# Fitting a minibinder to a bacterial nucleotidyltransferase domain

A phenylalanine sits in a loop of the target, offering an aromatic ring on a surface rich in acidic side chains. The target is a bacterial polymerase beta nucleotidyltransferase domain-containing protein, and its partner here is a helical minibinder of 86 residues.

Target sequence: MNTLSASKREKITTILTKVLNSEEGVTFAYLYGSFVTDNFFRDIDIFIYTSEDKDFFVYPVNVKEKLFDAVAKSGIDTFVVDSFDVRIINDDPYDIMIDILREGRLIVDKEPDIRKDYIERISDEYRVNYFILDEAYGEDR

Starting binder: MEERRERRRRLVLKDALKDVAFYAPVAKDRGISNDGKRKLRKYIKDVKEYLEDFLDSTSDDEISEEDLEIIREILEAIPILEELLS

In silico complex, binder last:
Amino acid sequence: MNTLSASKREKITTILTKVLNSEEGVTFAYLYGSFVTDNFFRDIDIFIYTSEDKDFFVYPVNVKEKLFDAVAKSGIDTFVVDSFDVRIINDDPYDIMIDILREGRLIVDKEPDIRKDYIERISDEYRVNYFILDEAYGEDR
Amino acid sequence: MEERRERRRRLVLKDALKDVAFYAPVAKDRGISNDGKRKLRKYIKDVKEYLEDFLDSTSDDEISEEDLEIIREILEAIPILEELLS
């Protein structure tokens, strides 16, 4: 479990943003999870939409190594490579992605129209199935 | 270089295990739509194919006991997730 000041978390976020913006394969990216919302966290969760057909298993490892290297070079030694959870979201189900899109922090947005289309697709899929989930869990909002 | 390549392969295997562990609570606690189940079943198929290709293309002396343990954990977790998606 890590506890870092808001100032240090913002420094880390700036570094992650710079690296991901320079990464040609990343079209947009979100931060999500306890790094964004909590006082304590284990991992930094990063969700990326890729512009090309990237190797689904290898590309996230390539990205996390670059993120680790940049953060370490900045003098922050709190992390290991596995501290950065990188996940390609191009084909993830709306059941999972709706929370990331609602509560996540957008940090890279190279193609706003592509991101808008993605959000609309996920939102439309969610609405079609919302009635079933809402009744199952009693949620009325 | 061999050590770096082996380390990267291990990270790929660890990511696959983390992904299976990530999807299972969502499937159990909230339920997953039929479309979501289809996508997750495809993901599971892709993981199985990656593991098969890895084992077919990697010589026995390049596969560590640590790698085999991670692979076993993935193969044990997959049926659990598949049952939640059924």
């Amino acid at each position: 479990m890590n506890t870092l000041s808001a100032s240090k978390r913002e420094k880390i976020t700036t570094i992650l943003t710079k690296v991901l913006n320079s990464e040609e394969g990343v079209t947009f990216a979100y931060l999500y999870g306890s790094f964004v919302t909590d006082n304590f966290f284990r991992d930094i969760d990063i969700f990326i939409y890729t512009s090309e057909d990237k190797d689904f298993f290898v590309y996230p490892v390539n990205v996390k190594e670059k993120l680790f290297d940049a953060v370490a070079k900045s003098g922050i030694d709190t992390f290991v490579v596995d501290s950065f959870d990188v996940r390609i979201i191009n084909d993830d189900p709306y059941d999972i992605m709706i929370d990331i899109l609602r509560e996540g922090r957008l940090i890279v947005d190279k193609e706003p129209d592509i991101r808008k289309d993605y959000i609309e697709r996920i939102s439309d899929e969610y609405r079609v199935n919302y009635f079933i989930l809402d009744e199952a869990y009693g949620e009325d909002r | 270089m061999e050590e770096r390549r082996e380390r990267r392969r291990r990270l790929v295997l660890k990511d696959a295990l983390k992904d299976v562990a990530f999807y299972a609570p969502v499937a159990k606690d909230r339920g997953i739509s039929n479309d979501g189940k289809r996508k997750l079943r495809k993901y599971i198929k892709d993981v199985k194919e990656y593991l098969e290709d890895f084992l077919d293309s990697t010589s026995d002396d390049e596969i560590s006991e640590e790698d085999l343990e991670i692979i076993r954990e993935i193969l044990e977790a997959i049926p659990i997730l598949e049952e939640l998606l059924s």

That ring is the target's Phe57, and the binder's first two helices both meet it. Every structure here is predicted, and every verdict on binding is computed from those structures rather than measured. Each variant is built on the best design so far and compared with it.

## 1. Binder position 22

What happens if we change Phe22 to Ile in the first helix? The swap is predicted to weaken binding. Phenylalanine rests against the target's Arg87 and Ile96, whereas isoleucine only grazes Ile96, probably lacking the reach of the ring. Phe22 stays.

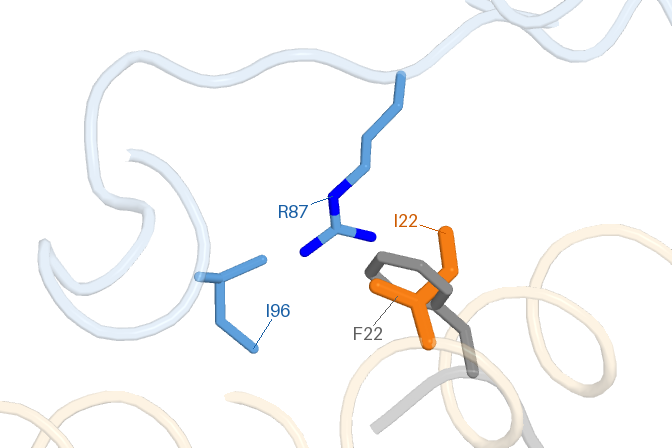
Phe22 to Ile, with the old side chain in gray, the new one in orange, and target Arg87 and Ile96 in blue. Each close-up shows one of several predicted models, with close polar atoms joined by dashes; the text follows the consensus of the predictions, so the two can differ.

## 2. Binder position 36

What about Gly36 to Leu in the second helix? This is predicted to boost binding greatly. Glycine hardly reaches the target's Pro93 and Asp95, while leucine lies against target Phe56 and Asp91, plausibly filling empty space.

The binder also shifts. Among other changes, its Arg7 gains a salt bridge to target Asp69 and its Val26 meets target Pro93, while its Lys18 loses a bridge to target Asp82. Leu36 is carried forward.

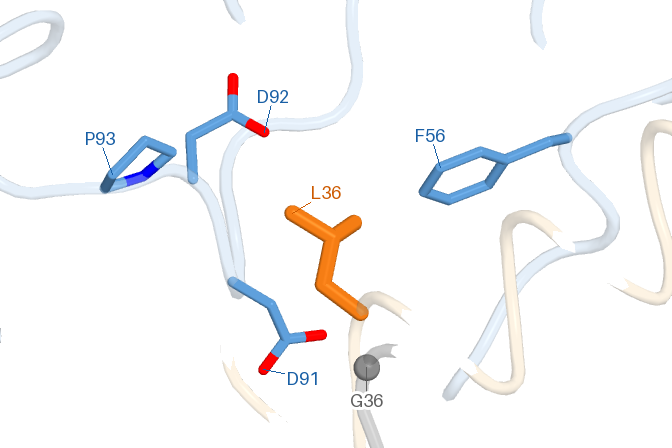
Gly36 to Leu near target Phe56, Asp91 and Pro93, with the old binder laid onto the new pose.

## 3. Binder positions 7 and 36

How does Arg7 to Lys fare alongside Leu36 to Ala? The pair is predicted to destabilize the complex severely. Lysine keeps neither arginine's salt bridges to target Glu65 and Asp69 nor its packing against Phe68 and Val81. In a shifted pose, alanine meets target Pro93 and Asp95 instead of Phe56 and Asp91. Either swap could be responsible, and neither is kept.

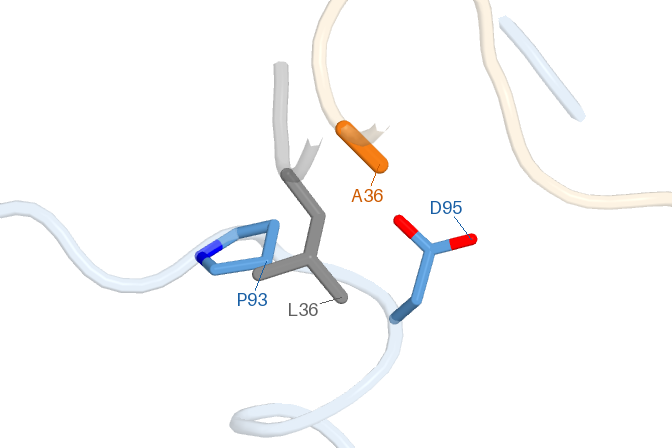
Leu36 to Ala near target Pro93 and Asp95, with the old binder laid onto the new pose.

## 4. Binder position 18

What does Lys18 to Arg do? It is predicted to be neutral. Lysine forms a salt bridge with target Asp85. Arginine touches that residue and bridges to target Asp43, but also approaches the target's positive Lys64, so attraction and repulsion may cancel. Lys18 remains.

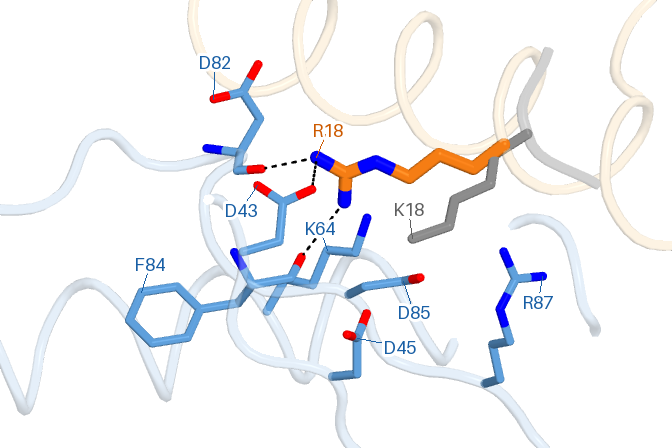
Lys18 to Arg among target residues including Asp43, Lys64 and Asp85.

## 5. Binder positions 22 and 26

Suppose we combine Phe22 to Asn with Val26 to Tyr? This variant is predicted to diminish binding. Asparagine gives up the ring's contacts with target Arg87 and Ile96, while tyrosine touches target Pro93 and Ile96 just as valine does. Nearby, binder Asp19 loses its salt bridge and binder Tyr23 its hydrogen bond. The missing ring is a reasonable suspect, though tyrosine may contribute. Both swaps are dropped.

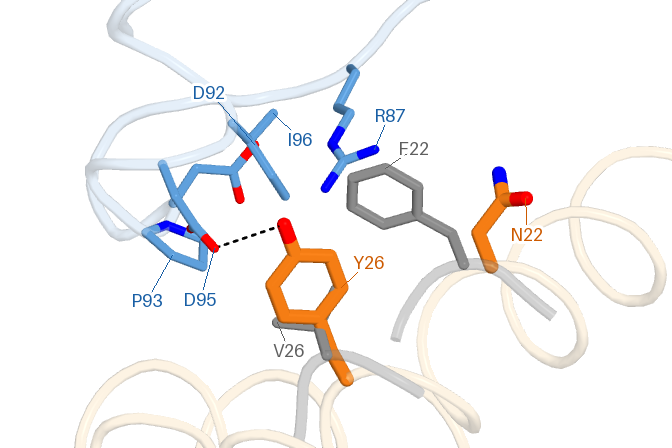
Phe22 to Asn and Val26 to Tyr beside target Arg87, Pro93 and Ile96.

## 6. Binder positions 42 and 43

What would you expect from Lys42 to Tyr with Tyr43 to Val? Together they are predicted to be highly deleterious. Lys42 pairs with target Asp55, and Tyr43 lies against target Phe56 and Phe57. The variant cannot be placed reliably on the target, so we can neither read its contacts nor divide the blame. It is set aside.

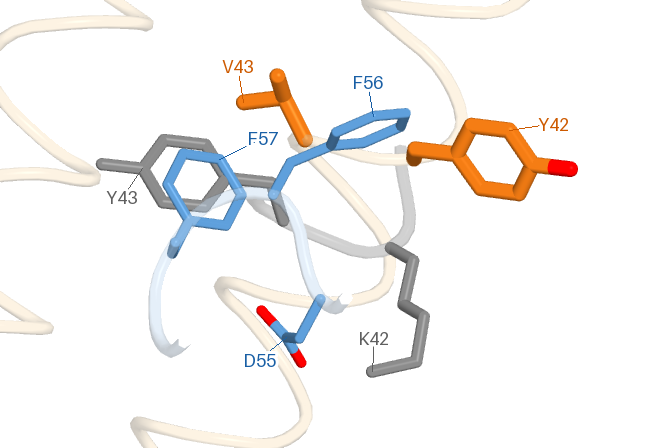
Lys42 to Tyr and Tyr43 to Val, with target Asp55, Phe56 and Phe57.

## 7. Binder position 36

Where does Leu36 to Val lead? It is predicted to weaken binding sharply. Leucine's contacts with target Phe56 and Asp91 vanish, and valine finds no lasting replacement. Valine is hydrophobic too, so reach probably matters: like glycine and alanine, it is shorter than leucine. Leu36 stays.

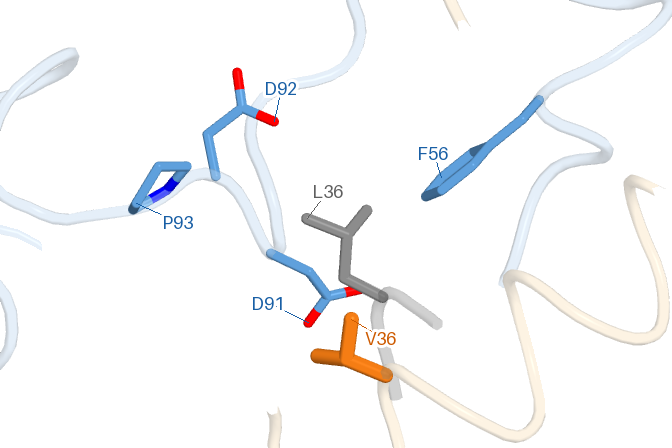
Leu36 to Val beside target Phe56, Asp91, Asp92 and Pro93.

## 8. Binder positions 14 and 30

How about Lys14 to Met plus Arg30 to Asp? Predicted binding is essentially unchanged. Methionine still touches target Asp82, without lysine's salt bridge. Aspartate loses arginine's hydrogen bond to target Tyr94 and its bridge to Asp95. These polar links may add little, since water competes for such groups. Neither swap is adopted.

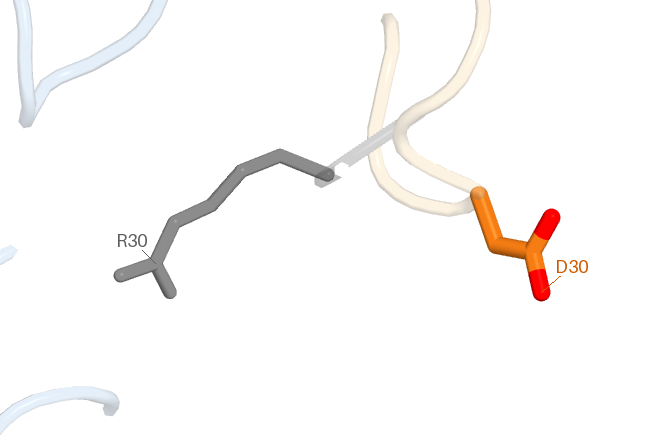
Arg30 to Asp, with the old binder laid onto the new pose and no target residue near enough to draw.

## 9. Binder position 40

What follows from Leu40 to Asn? The swap is predicted to destabilize the complex greatly. Leucine sits against target Phe56, and with asparagine no dependable bound arrangement emerges. A polar amide is presumably a poor substitute for hydrocarbon beside that ring. Leu40 is retained.

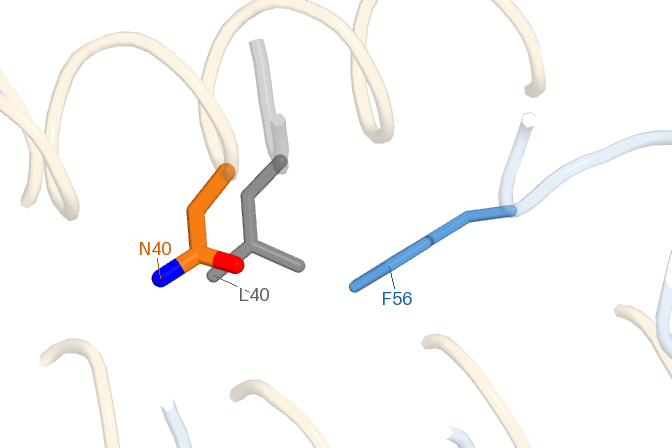
Leu40 to Asn near target Phe56, with the variant laid onto the earlier design's pose.

## 10. Binder positions 12 and 15

What if Val12 to Ile accompanies Asp15 to Thr? The pair is predicted to strengthen binding. Isoleucine keeps valine's contact with target Phe57 and extends to Val61. Threonine replaces a salt bridge to target Lys64 with a hydrogen bond and removes a negative charge near target Asp85. Fuller packing, less repulsion or both could explain the gain, which comes although binder Arg38 loses its bridge to target Asp53. Both swaps are carried forward.

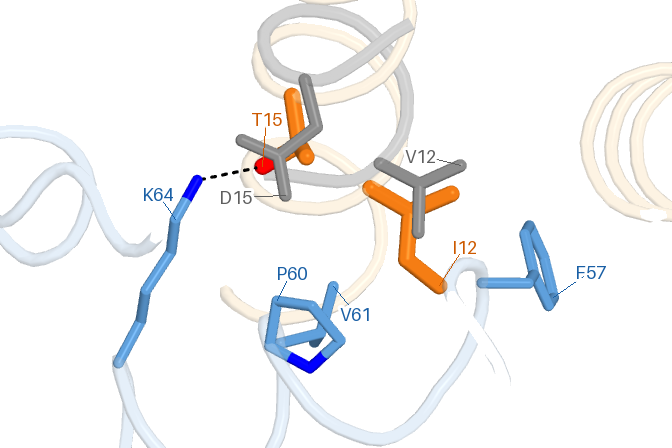
Val12 to Ile and Asp15 to Thr beside target Phe57, Val61 and Lys64.

## 11. Binder position 22

How does the complex respond to Phe22 to Trp? Its predicted stability holds level. Tryptophan preserves the contacts with target Arg87 and Ile96 and adds Phe47, with no evident benefit. Either aromatic side chain seems sufficient, and Phe22 stays.

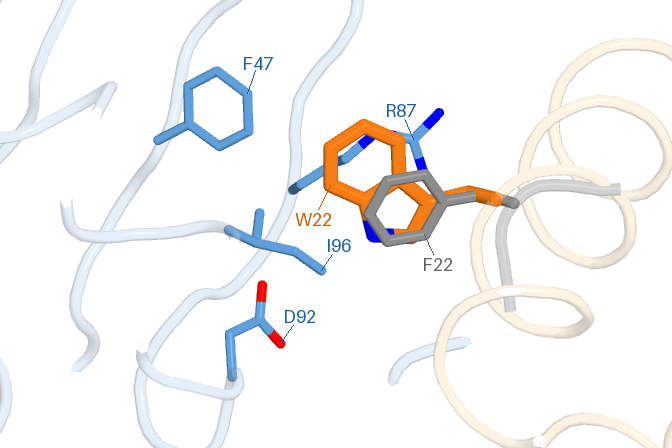
Phe22 to Trp among target Phe47, Arg87, Asp92 and Ile96.

## 12. Binder position 39

What comes of Lys39 to His? It is predicted to diminish binding steeply. Lysine lies against target Phe56 while forming salt bridges with Asp53 and Asp91. Histidine instead hydrogen-bonds to target Asp92, and the binder's distant Arg7 loses its bridges. Being shorter and mostly uncharged, histidine probably cannot do lysine's job. Lys39 remains.

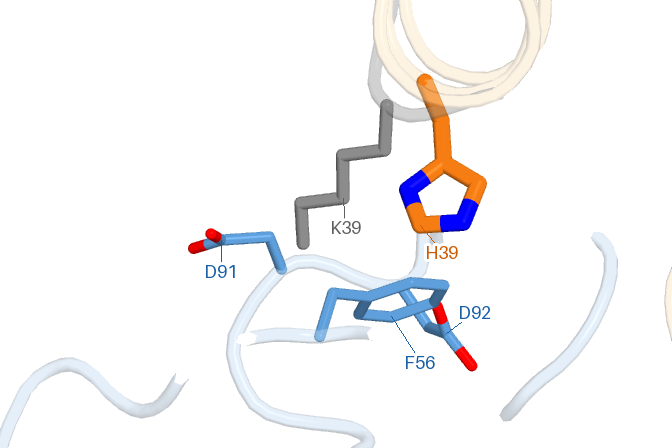
Lys39 to His near target Phe56, Asp91 and Asp92, with the old binder laid onto the new pose.

## 13. Binder position 11

And Leu11 to Glu? This swap is predicted to be strongly deleterious. Leucine nestles among target Val61, Lys64, Val81 and Asp82. Glutamate keeps only the packing against Val81 and brings its charge near Asp82, so lost hydrophobic contact and repulsion likely combine. We keep Leu11.

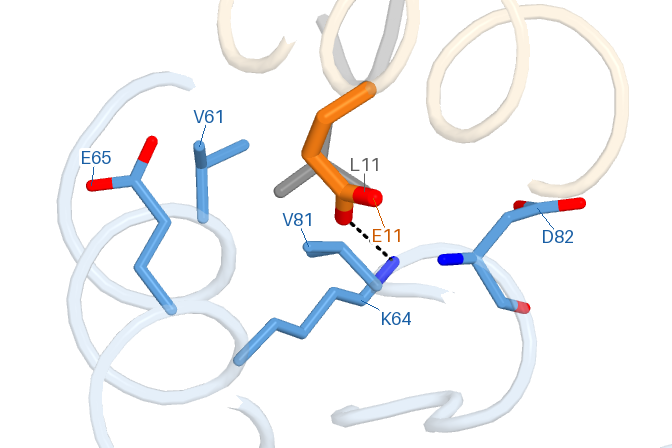
Leu11 to Glu among target Val61, Lys64, Val81 and Asp82.

## 14. Binder positions 22 and 32

What does Phe22 to Trp do when paired with Ile32 to Met? The combination is predicted to be neutral. Tryptophan again adds target Phe47 to the ring's contacts, while binder position 32, in a loop, has no persistent contact with either side chain in place. The best design so far stands.

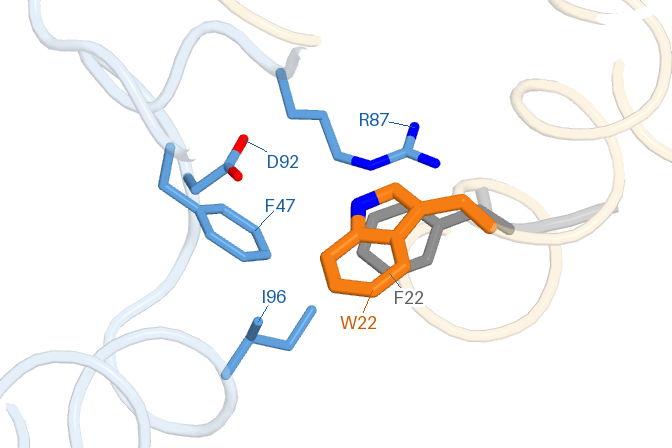
Phe22 to Trp with target Phe47, Arg87, Asp92 and Ile96.

## 15. Binder position 19

What is your guess for Asp19 to Thr? Predicted binding stays about the same. The salt bridge to target Arg87 disappears, and threonine finds no regular partner. The bridge may be worth little, or new packing of binder Tyr23 against target Asp92 may compensate. Asp19 stays.

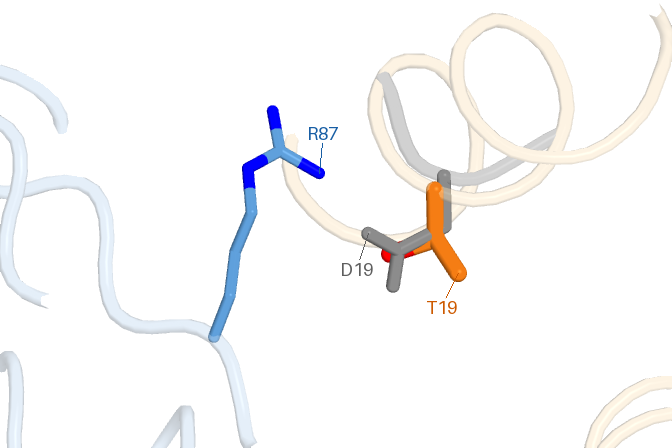
Asp19 to Thr beside target Arg87.

## 16. Binder position 47

How does Val47 to Thr turn out? The complex is predicted to be about as stable as before. Both side chains touch target Phe57, and their similar branched shapes may explain why the hydroxyl is tolerated. Val47 is retained.

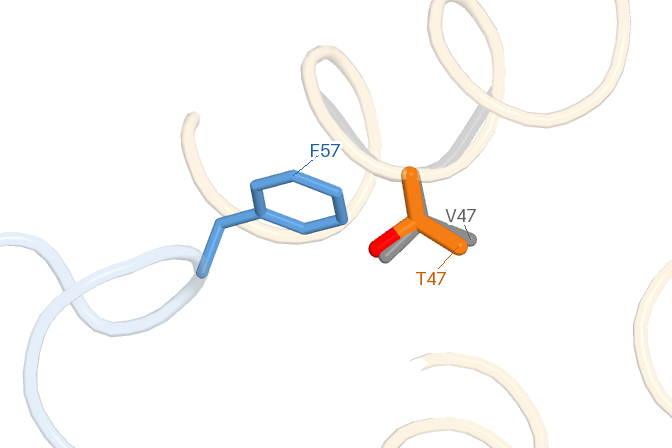
Val47 to Thr beside target Phe57.

## 17. Binder position 14

What changes with Lys14 to Arg? Expected binding hardly moves. Lysine touches target Asp82 in the best design so far, and arginine adds a salt bridge that apparently contributes little. The swap is not kept.

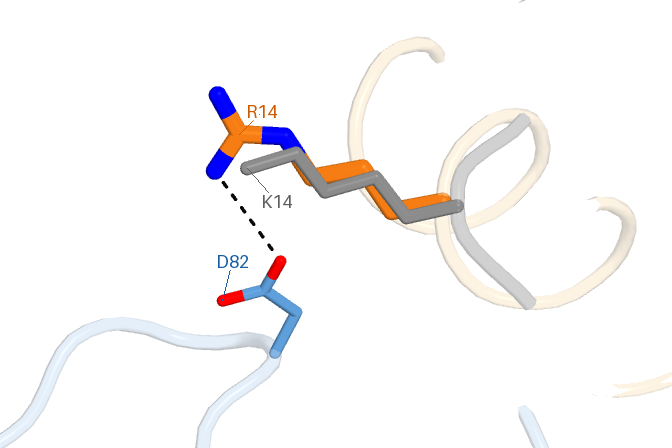
Lys14 to Arg beside target Asp82.

## 18. Binder position 35

Suppose we change Asp35 to Ser? The swap is predicted to be neutral. Serine replaces a like-charge encounter with target Asp91 with a hydrogen bond. That looks favorable, so the contacts do not explain the flat result. Asp35 remains.

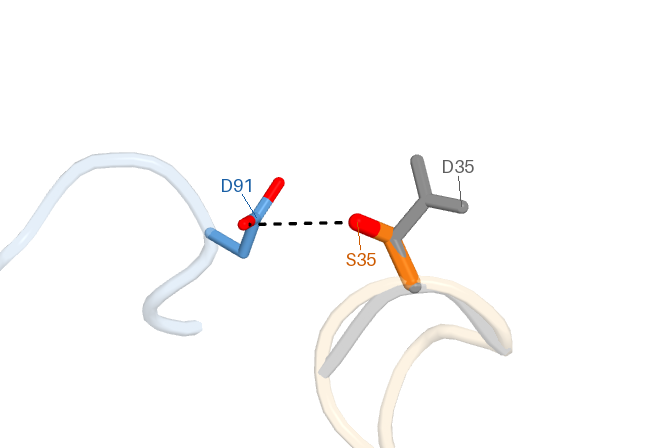
Asp35 to Ser beside target Asp91.

## 19. Binder position 14

What is the effect of Lys14 to Glu? It is predicted to leave binding much as it is. Glutamate still touches target Asp82 despite their matching charges. Given the arginine and methionine variants, charge seems to matter little here. Lys14 stays.

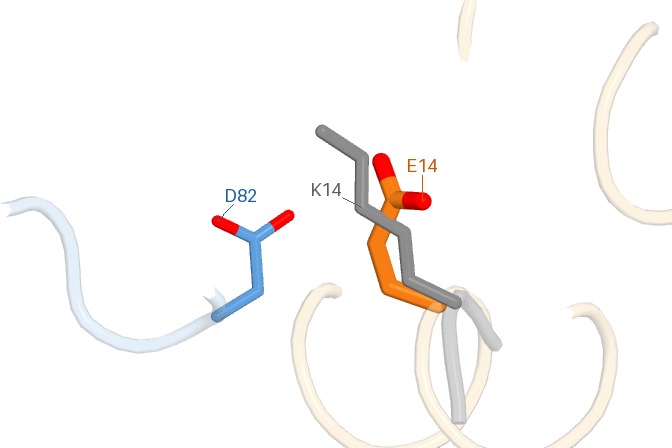
Lys14 to Glu beside target Asp82.

## What the target wants

The best design overall is variant 10, which carries Gly36 to Leu, Val12 to Ile and Asp15 to Thr. It is predicted to bind far more strongly than the starting binder, and its interface is modelled with confidence.

Final binder: MEERRERRRRLILKTALKDVAFYAPVAKDRGISNDLKRKLRKYIKDVKEYLEDFLDSTSDDEISEEDLEIIREILEAIPILEELLS

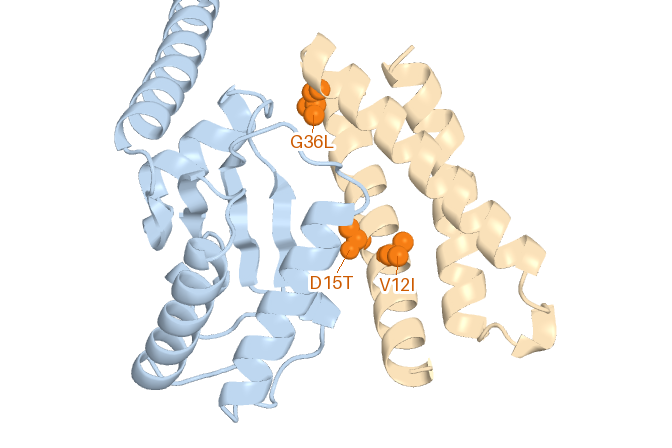
The whole final complex, with the target in pale blue, the binder in pale orange and the side chains that differ from the start as orange spheres.

The predictions favor hydrophobic cover for the target's Phe56 and Phe57. On the binder's second helix, that means leucine's reach at position 36, a nonpolar Leu40, and a long, positive Lys39 linking target Asp53 and Asp91. Binder Lys42 and Tyr43 also look worth preserving, though they are tested only together.

On the first helix, the predictions favor hydrophobic Leu11, an aromatic ring at position 22, and Ile12 paired with uncharged Thr15. Binder Arg7 reaches target Glu65 and Asp69, but its own contribution is not isolated.

The binder changes to avoid are short side chains at 36, polar or acidic replacements for Leu40 and Leu11, histidine at 39, and loss of the ring at 22. Positions 14, 18, 19, 30, 32, 35 and 47 tolerate the swaps tried. Acidic as this surface is, an extra salt bridge need not boost predicted binding, which appears to depend more on well-fitted nonpolar contacts.